Target, beta-L-arabinobiosidase (HypBA2) of Bifidobacterium longum subsp. longum: TNVDSASKSTTNVAKDADVTGTTYAEKDTNYPAKNAVDGKTVMESFWGTKGSENKTDTLNIKFKDGKQKIDDIRLYFYQSSSSQTISGYAEPANYKLEYQKDDGTWAPIADQVRTPNYAGANYNRIQFTPVETTTIRVTFTPQAGMAVGVKEIEAYNT

Starting antibody Fv: VH: QVQLVQSGAEVKKPGASVKVSCKAFGYTFTDYYLHWVRQAPGQGLEWVGWILPYRGDTEYAQKFQGRVTMTRDTSISTAYMELSRLRSDDTAVYYCARDRSGYETYYFDYWGQGTMVTVSS VL: DIQMTQSPSSVSASVGDRVTIACRASQSISDYLNWYQQRPGKAPQLLIYYASRLQSGVPSRFSGSGSGTDFTLTINSLQPEDFATYYCQQDYDRPWTFGGGTKLEIK

Co-folded model of the target and the binder:
Amino acid sequence: TNVDSASKSTTNVAKDADVTGTTYAEKDTNYPAKNAVDGKTVMESFWGTKGSENKTDTLNIKFKDGKQKIDDIRLYFYQSSSSQTISGYAEPANYKLEYQKDDGTWAPIADQVRTPNYAGANYNRIQFTPVETTTIRVTFTPQAGMAVGVKEIEAYNT
Amino acid sequence: QVQLVQSGAEVKKPGASVKVSCKAFGYTFTDYYLHWVRQAPGQGLEWVGWILPYRGDTEYAQKFQGRVTMTRDTSISTAYMELSRLRSDDTAVYYCARDRSGYETYYFDYWGQGTMVTVSS
Amino acid sequence: DIQMTQSPSSVSASVGDRVTIACRASQSISDYLNWYQQRPGKAPQLLIYYASRLQSGVPSRFSGSGSGTDFTLTINSLQPEDFATYYCQQDYDRPWTFGGGTKLEIK
Repeated sequence: TNVDSASKSTTNVAKDADVTGTTYAEKDTNYPAKNAVDGKTVMESFWGTKGSENKTDTLNIKFKDGKQKIDDIRLYFYQSSSSQTISGYAEPANYKLEYQKDDGTWAPIADQVRTPNYAGANYNRIQFTPVETTTIRVTFTPQAGMAVGVKEIEAYNT
Repeated sequence: QVQLVQSGAEVKKPGASVKVSCKAFGYTFTDYYLHWVRQAPGQGLEWVGWILPYRGDTEYAQKFQGRVTMTRDTSISTAYMELSRLRSDDTAVYYCARDRSGYETYYFDYWGQGTMVTVSS
Repeated sequence: DIQMTQSPSSVSASVGDRVTIACRASQSISDYLNWYQQRPGKAPQLLIYYASRLQSGVPSRFSGSGSGTDFTLTINSLQPEDFATYYCQQDYDRPWTFGGGTKLEIK
């Protein structure tokens, strides 16, 4: 069916997830990785990659309640505007979604339906055939000359 | 039906530049990453880079950094690859290829017919 | 770079045969393995993605298996149009490398 116009609350299993293993959080004291899983999608609460020397950066999300069945991920990007004091952020050029298998290895989340297909400026919904996992990770390739800000990542079983 | 149609064969001297075009039909050009892959005569395949036509974002294989430029004209659904400072080992068929999923996955469902670029010394 | 080694480099077979083609990665690439068919003088065509998923429009006689370092493409009941070169390709890590190819020839 279509995305419901009347919001129905489901459990976001990514909220308060362990973000240890995220590739850049240690150098950005104002925009740490925990901001991407704190349940807030406001402008001032995001994980930021500004200053990273990495070609890509990876946000690692280990669910606090262990193994979960998920089929729906939502990504909210921060982007700078001309009137903002926080500069240099835009949605990524692309992002890659993976889940961790029981043996600890990583596998692609296959056959995704993304809305929108490309990385959208703010809200992105990614639906897929359910996987069971303790951990997801998302790898971001920034646009040239920009950094990536993630306001929130959410995961659901819908 | 999805189709990618490339410009014709080119013969170039070392040191010159070549610009290959790839016109897309049958899908929303701006929604899919478009890749360039080359194949030297009798050899395997080598990824050159991608462009996202929506914004014009690109990524190039390290080997081609500084020599390749990928652009597009969304008004005519056409992508371009320009390779400069050509060498004899750039002789190859150059393919454009669509990323299957509309997001960056690096596997390619539709390919152009190929453009032979010959660099003769 | 992740090296992709295909074996055999060529194989002769008859229409109706079952053929297997191997691809080995120099390190684990999980399920990030794709297969292409290239007929003489033509562009490659995608057969299999994510190691085992059949691309739309590809006949069911093609199948892929494996994970990690060792992968196999299987063609059941070989048809005349299947005589081509087959390439594996990894999309685990940059640069995105292809195997050297396996040429399938008519016996």

The site comprises target strand residues A93 to E98, W106 to P108 and R114, with loops bearing K55, E91, D111 and Y118. Antibody residues are marked heavy or light, and numbering is sequential along each chain. All structures and outcomes here are computed predictions, untested by experiment.

## Step 1: Heavy 105

As far as binding goes, T to R at heavy position 105 is predicted to be neutral. The pose changes, but neither side chain at this CDR-H3 position holds a lasting contact with the target. The starting design remains the running best.

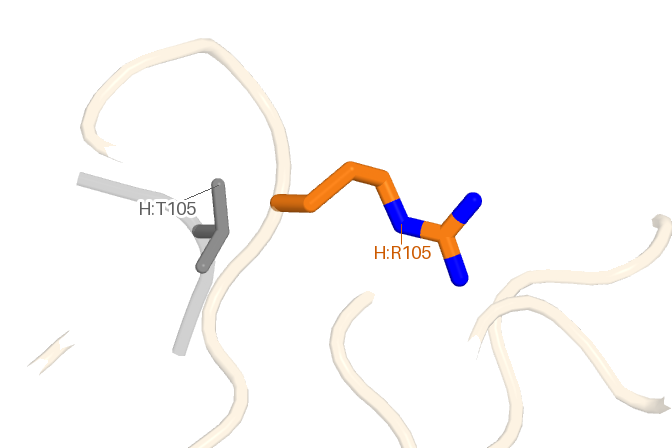
Heavy T105 (gray) to R (orange), with the old binder overlaid on the new pose and no target residue (blue elsewhere) near enough to draw. Only one of the repeated predictions is pictured each time, with dashes for its possible hydrogen bonds; the text counts only contacts that most of the models share.

## Step 2: Heavy 105

Predicted affinity following T to A at heavy position 105 is essentially unchanged. Alanine also makes no persistent contact. Heavy Y103 gains contacts with target N117 and Y118 while others lapse around target P92 to N94, and the mutation is set aside.

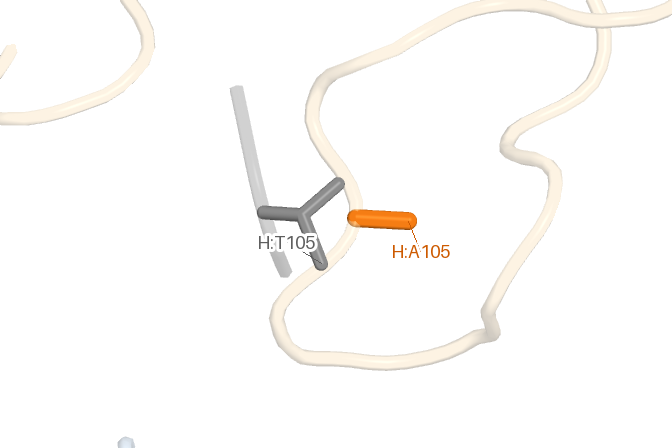
Heavy T105 to A, with no target residue within drawing range.

## Step 3: Light 94

With R to S at light position 94, interaction with the target is expected to be unaffected. Arginine in CDR-L3 places a positive charge near target K55, which serine only grazes. Relieving that repulsion seems insufficient by itself, and arginine stays.

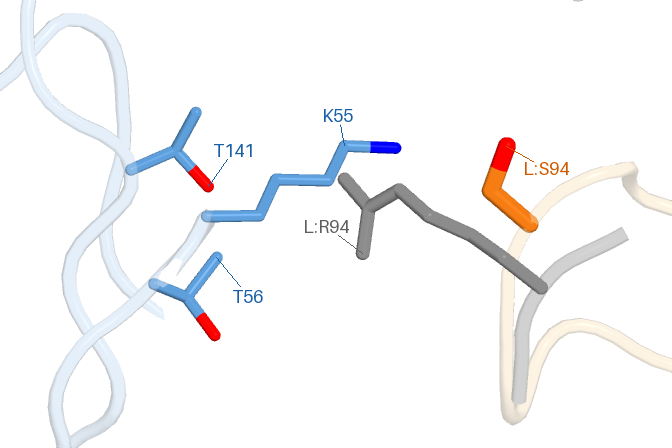
Light R94 to S, beside target K55, T56 and T141.

## Step 4: Heavy 105

The variant with T to P at heavy position 105 is predicted to gain slightly in affinity and becomes the running best. Like threonine, proline has no lasting contact here, but neighbouring heavy E104 now rests against target K96. The ring may help by restricting the loop's backbone.

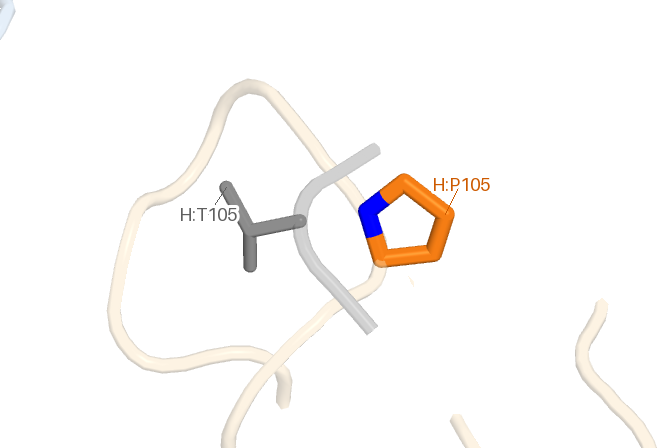
Heavy T105 to P, with no target residue close enough to show.

## Step 5: Heavy 104

With E to Y at heavy position 104, the antibody is expected to bind much as before. Glutamate forms a salt bridge with target R114 and a hydrogen bond to the target K96 backbone. Tyrosine gives up both but extends the packing from target Y95 and K96 to N94. The trade appears even, and glutamate stays.

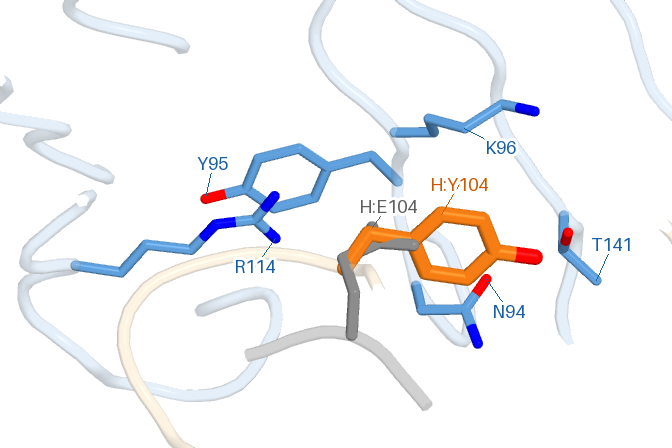
Heavy E104 to Y, with target N94, Y95, K96, R114 and T141.

## Step 6: Heavy 59 and light 32

For predicted binding, E to L at heavy position 59 together with Y to I at light position 32 is strongly detrimental. Heavy E59 has no regular partner, whereas light Y32 hydrogen-bonds to target E98 and lies against P108. Losing the tyrosine is a plausible cause, but the mutations are not separated and the variant cannot be placed reliably. Neither is kept.

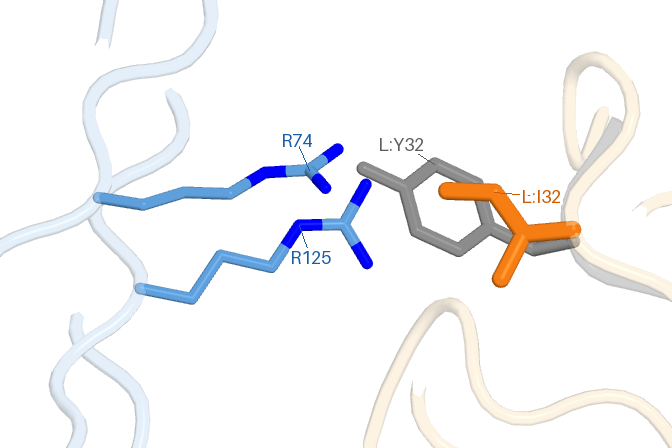
Light Y32 to I, with the old binder overlaid on the new pose near target R74 and R125.

## Step 7: Heavy 52 and 59

Computed affinity following L to N at heavy position 52 and E to I at heavy position 59 turns out higher, and both enter the running best. Neither original CDR-H2 residue consistently meets the target. Asparagine now brushes target Y118, and isoleucine sits against target A93. A nonpolar side chain plausibly suits that methyl group better than a carboxylate, though the credit cannot be divided.

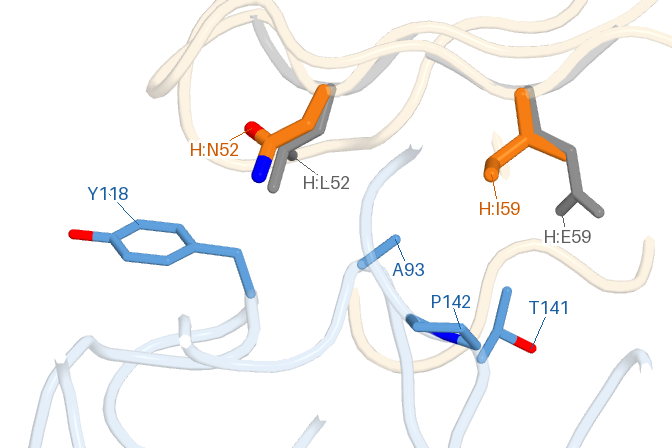
Heavy L52 to N and E59 to I, with the old binder overlaid on the new pose near target A93, Y118, T141 and P142.

## Step 8: Heavy 52 and 105

With N to L at heavy position 52 and P to E at heavy position 105, the modelled interaction is strongly disfavoured. Leucine meets target Y118 more fully than asparagine does. Glutamate, unlike proline, skims target I109 and D111, while heavy R55 loses its salt bridge to target E91. That loss or repulsion from D111 may contribute, but neither mutation can be blamed alone. Both are dropped.

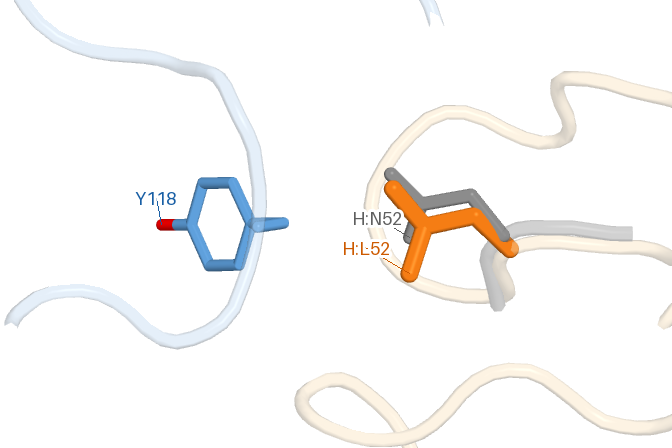
Heavy N52 to L, beside target Y118.

## Step 9: Light 53

The variant with R to M at light position 53 is predicted to lose much of its affinity. This CDR-L2 arginine forms a salt bridge with target D111, which uncharged methionine cannot reproduce, and no dependable pose emerges. The charge pair therefore appears important, and arginine stays.

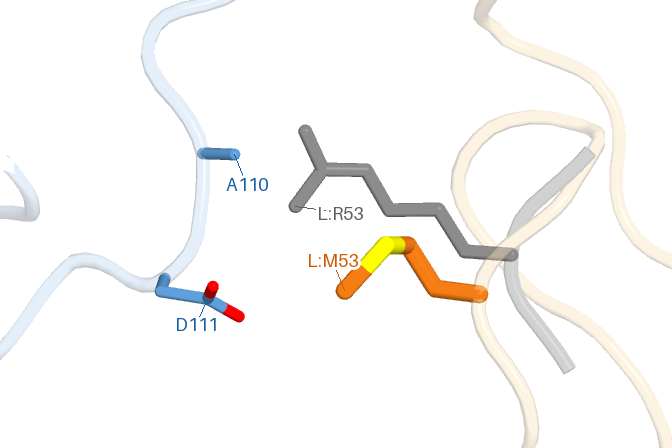
Light R53 to M, beside target A110 and D111.

## Step 10: Heavy 52 and 55

With N to L at heavy position 52 and R to M at heavy position 55, the antibody is expected to bind far less avidly. Heavy N52 only brushes target Y118, but heavy R55 pairs with target E91 and hydrogen-bonds to the backbone of P92 and A119. Methionine's side chain can do neither, a likely explanation, although the new pose is uncertain and leucine may share the blame. The running best stands.

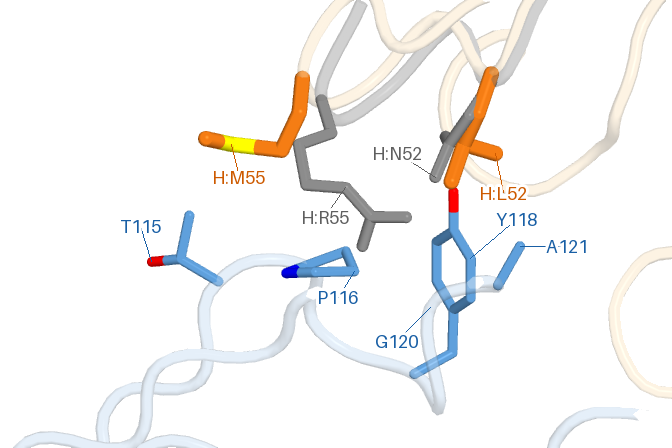
Heavy N52 to L and R55 to M, with the old binder overlaid on the new pose near target T115, P116, Y118, G120 and A121.

## Step 11: Light 94

As far as binding goes, R to Y at light position 94 is predicted to be highly beneficial, giving a new running best. By now the arginine lies against target K55 and hydrogen-bonds to target T141. Tyrosine keeps the position's backbone hydrogen bond to K55 and packs against both residues. Since serine is neutral in effect, albeit in an earlier background, the gain probably owes more to aromatic packing than to charge removal alone.

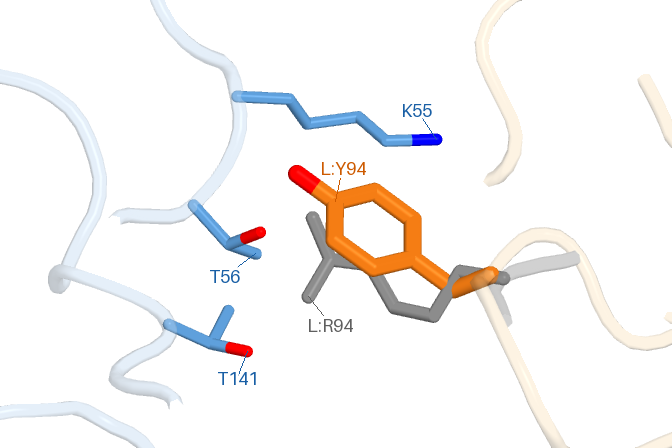
Light R94 to Y, beside target K55, T56 and T141.

## Step 12: Heavy 30

Predicted affinity following T to I at heavy position 30 turns out lower, so threonine stays. Either residue hydrogen-bonds to target Y118 through the CDR-H1 backbone, leaving the decline locally unexplained. Contacts shift elsewhere, with heavy Y33 and R55 losing hydrogen bonds to target N94 and P92, respectively.

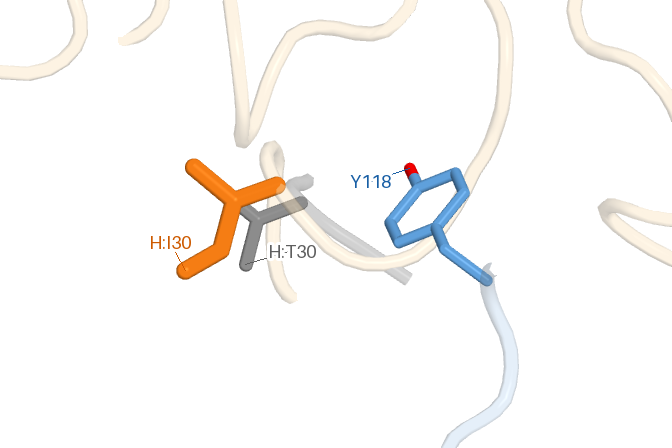
Heavy T30 to I, beside target Y118.

## Step 13: Heavy 31

With D to W at heavy position 31, interaction is predicted to be disfavoured. The backbone hydrogen bond to target N117 survives, but heavy T30, Y32 and Y33 lose contacts with target Y118. The bulky indole may displace the loop, and aspartate is retained.

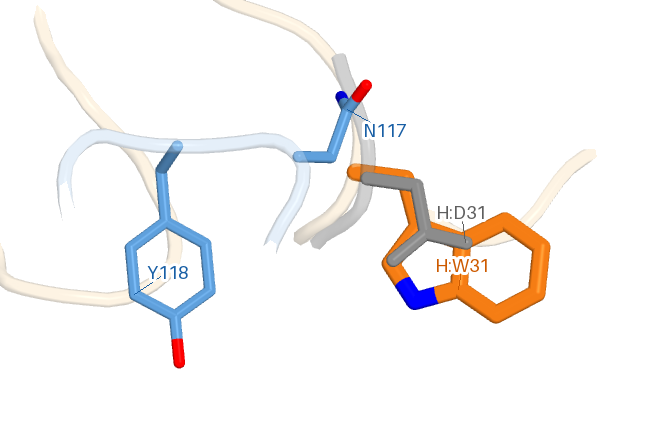
Heavy D31 to W, beside target N117 and Y118.

## Step 14: Heavy 50

The variant with W to Y at heavy position 50 is expected to lose affinity and is not kept. Tryptophan scarcely reaches target N94, whereas tyrosine hydrogen-bonds to it. However, heavy Y33 loses its own bond to N94, and heavy T30 and Y32 lose theirs to target Y118. The new bond seems to cost more than it supplies.

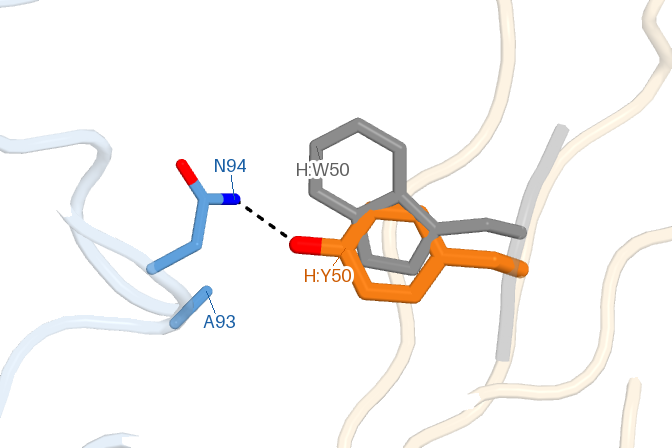
Heavy W50 to Y, beside target A93 and N94.

## What the target favours

The overall best design: VH: QVQLVQSGAEVKKPGASVKVSCKAFGYTFTDYYLHWVRQAPGQGLEWVGWINPYRGDTIYAQKFQGRVTMTRDTSISTAYMELSRLRSDDTAVYYCARDRSGYEPYYFDYWGQGTMVTVSS VL: DIQMTQSPSSVSASVGDRVTIACRASQSISDYLNWYQQRPGKAPQLLIYYASRLQSGVPSRFSGSGSGTDFTLTINSLQPEDFATYYCQQDYDYPWTFGGGTKLEIK

It carries heavy N52, I59 and P105 with light Y94, and is predicted to bind far better than the start, through a confidently modelled interface.

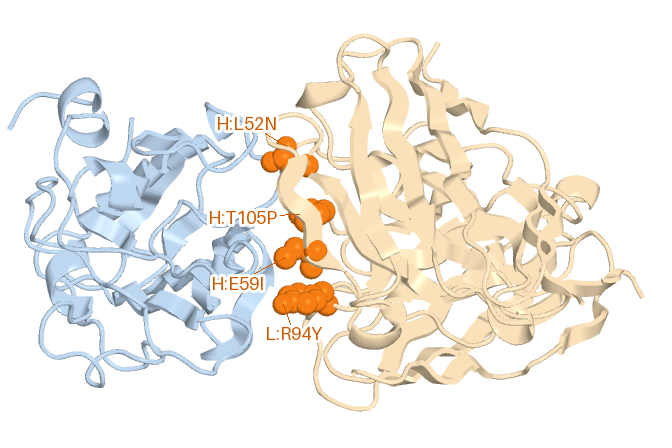
The final complex, with the target pale blue, the antibody pale orange and side chains differing from the start as orange spheres.

The predictions favour arginines facing the target's acidic loop residues: light R53 at D111 and, on less direct evidence, heavy R55 at E91. They favour tyrosine at light 94 against target K55 and T141, and probably at light 32 against target E98 and P108. Polar heavy N52 and nonpolar heavy I59 are favoured as a pair, meeting target Y118 and A93. Proline at heavy 105, finally resting on target N94, adds a little, while heavy 104 accepts glutamate or tyrosine.

The predictions discourage removing those arginines, enlarging heavy 30 or 31 where the backbone binds target N117 and Y118, exchanging heavy W50 for tyrosine and, more tentatively, placing an acid at heavy 105 near target D111.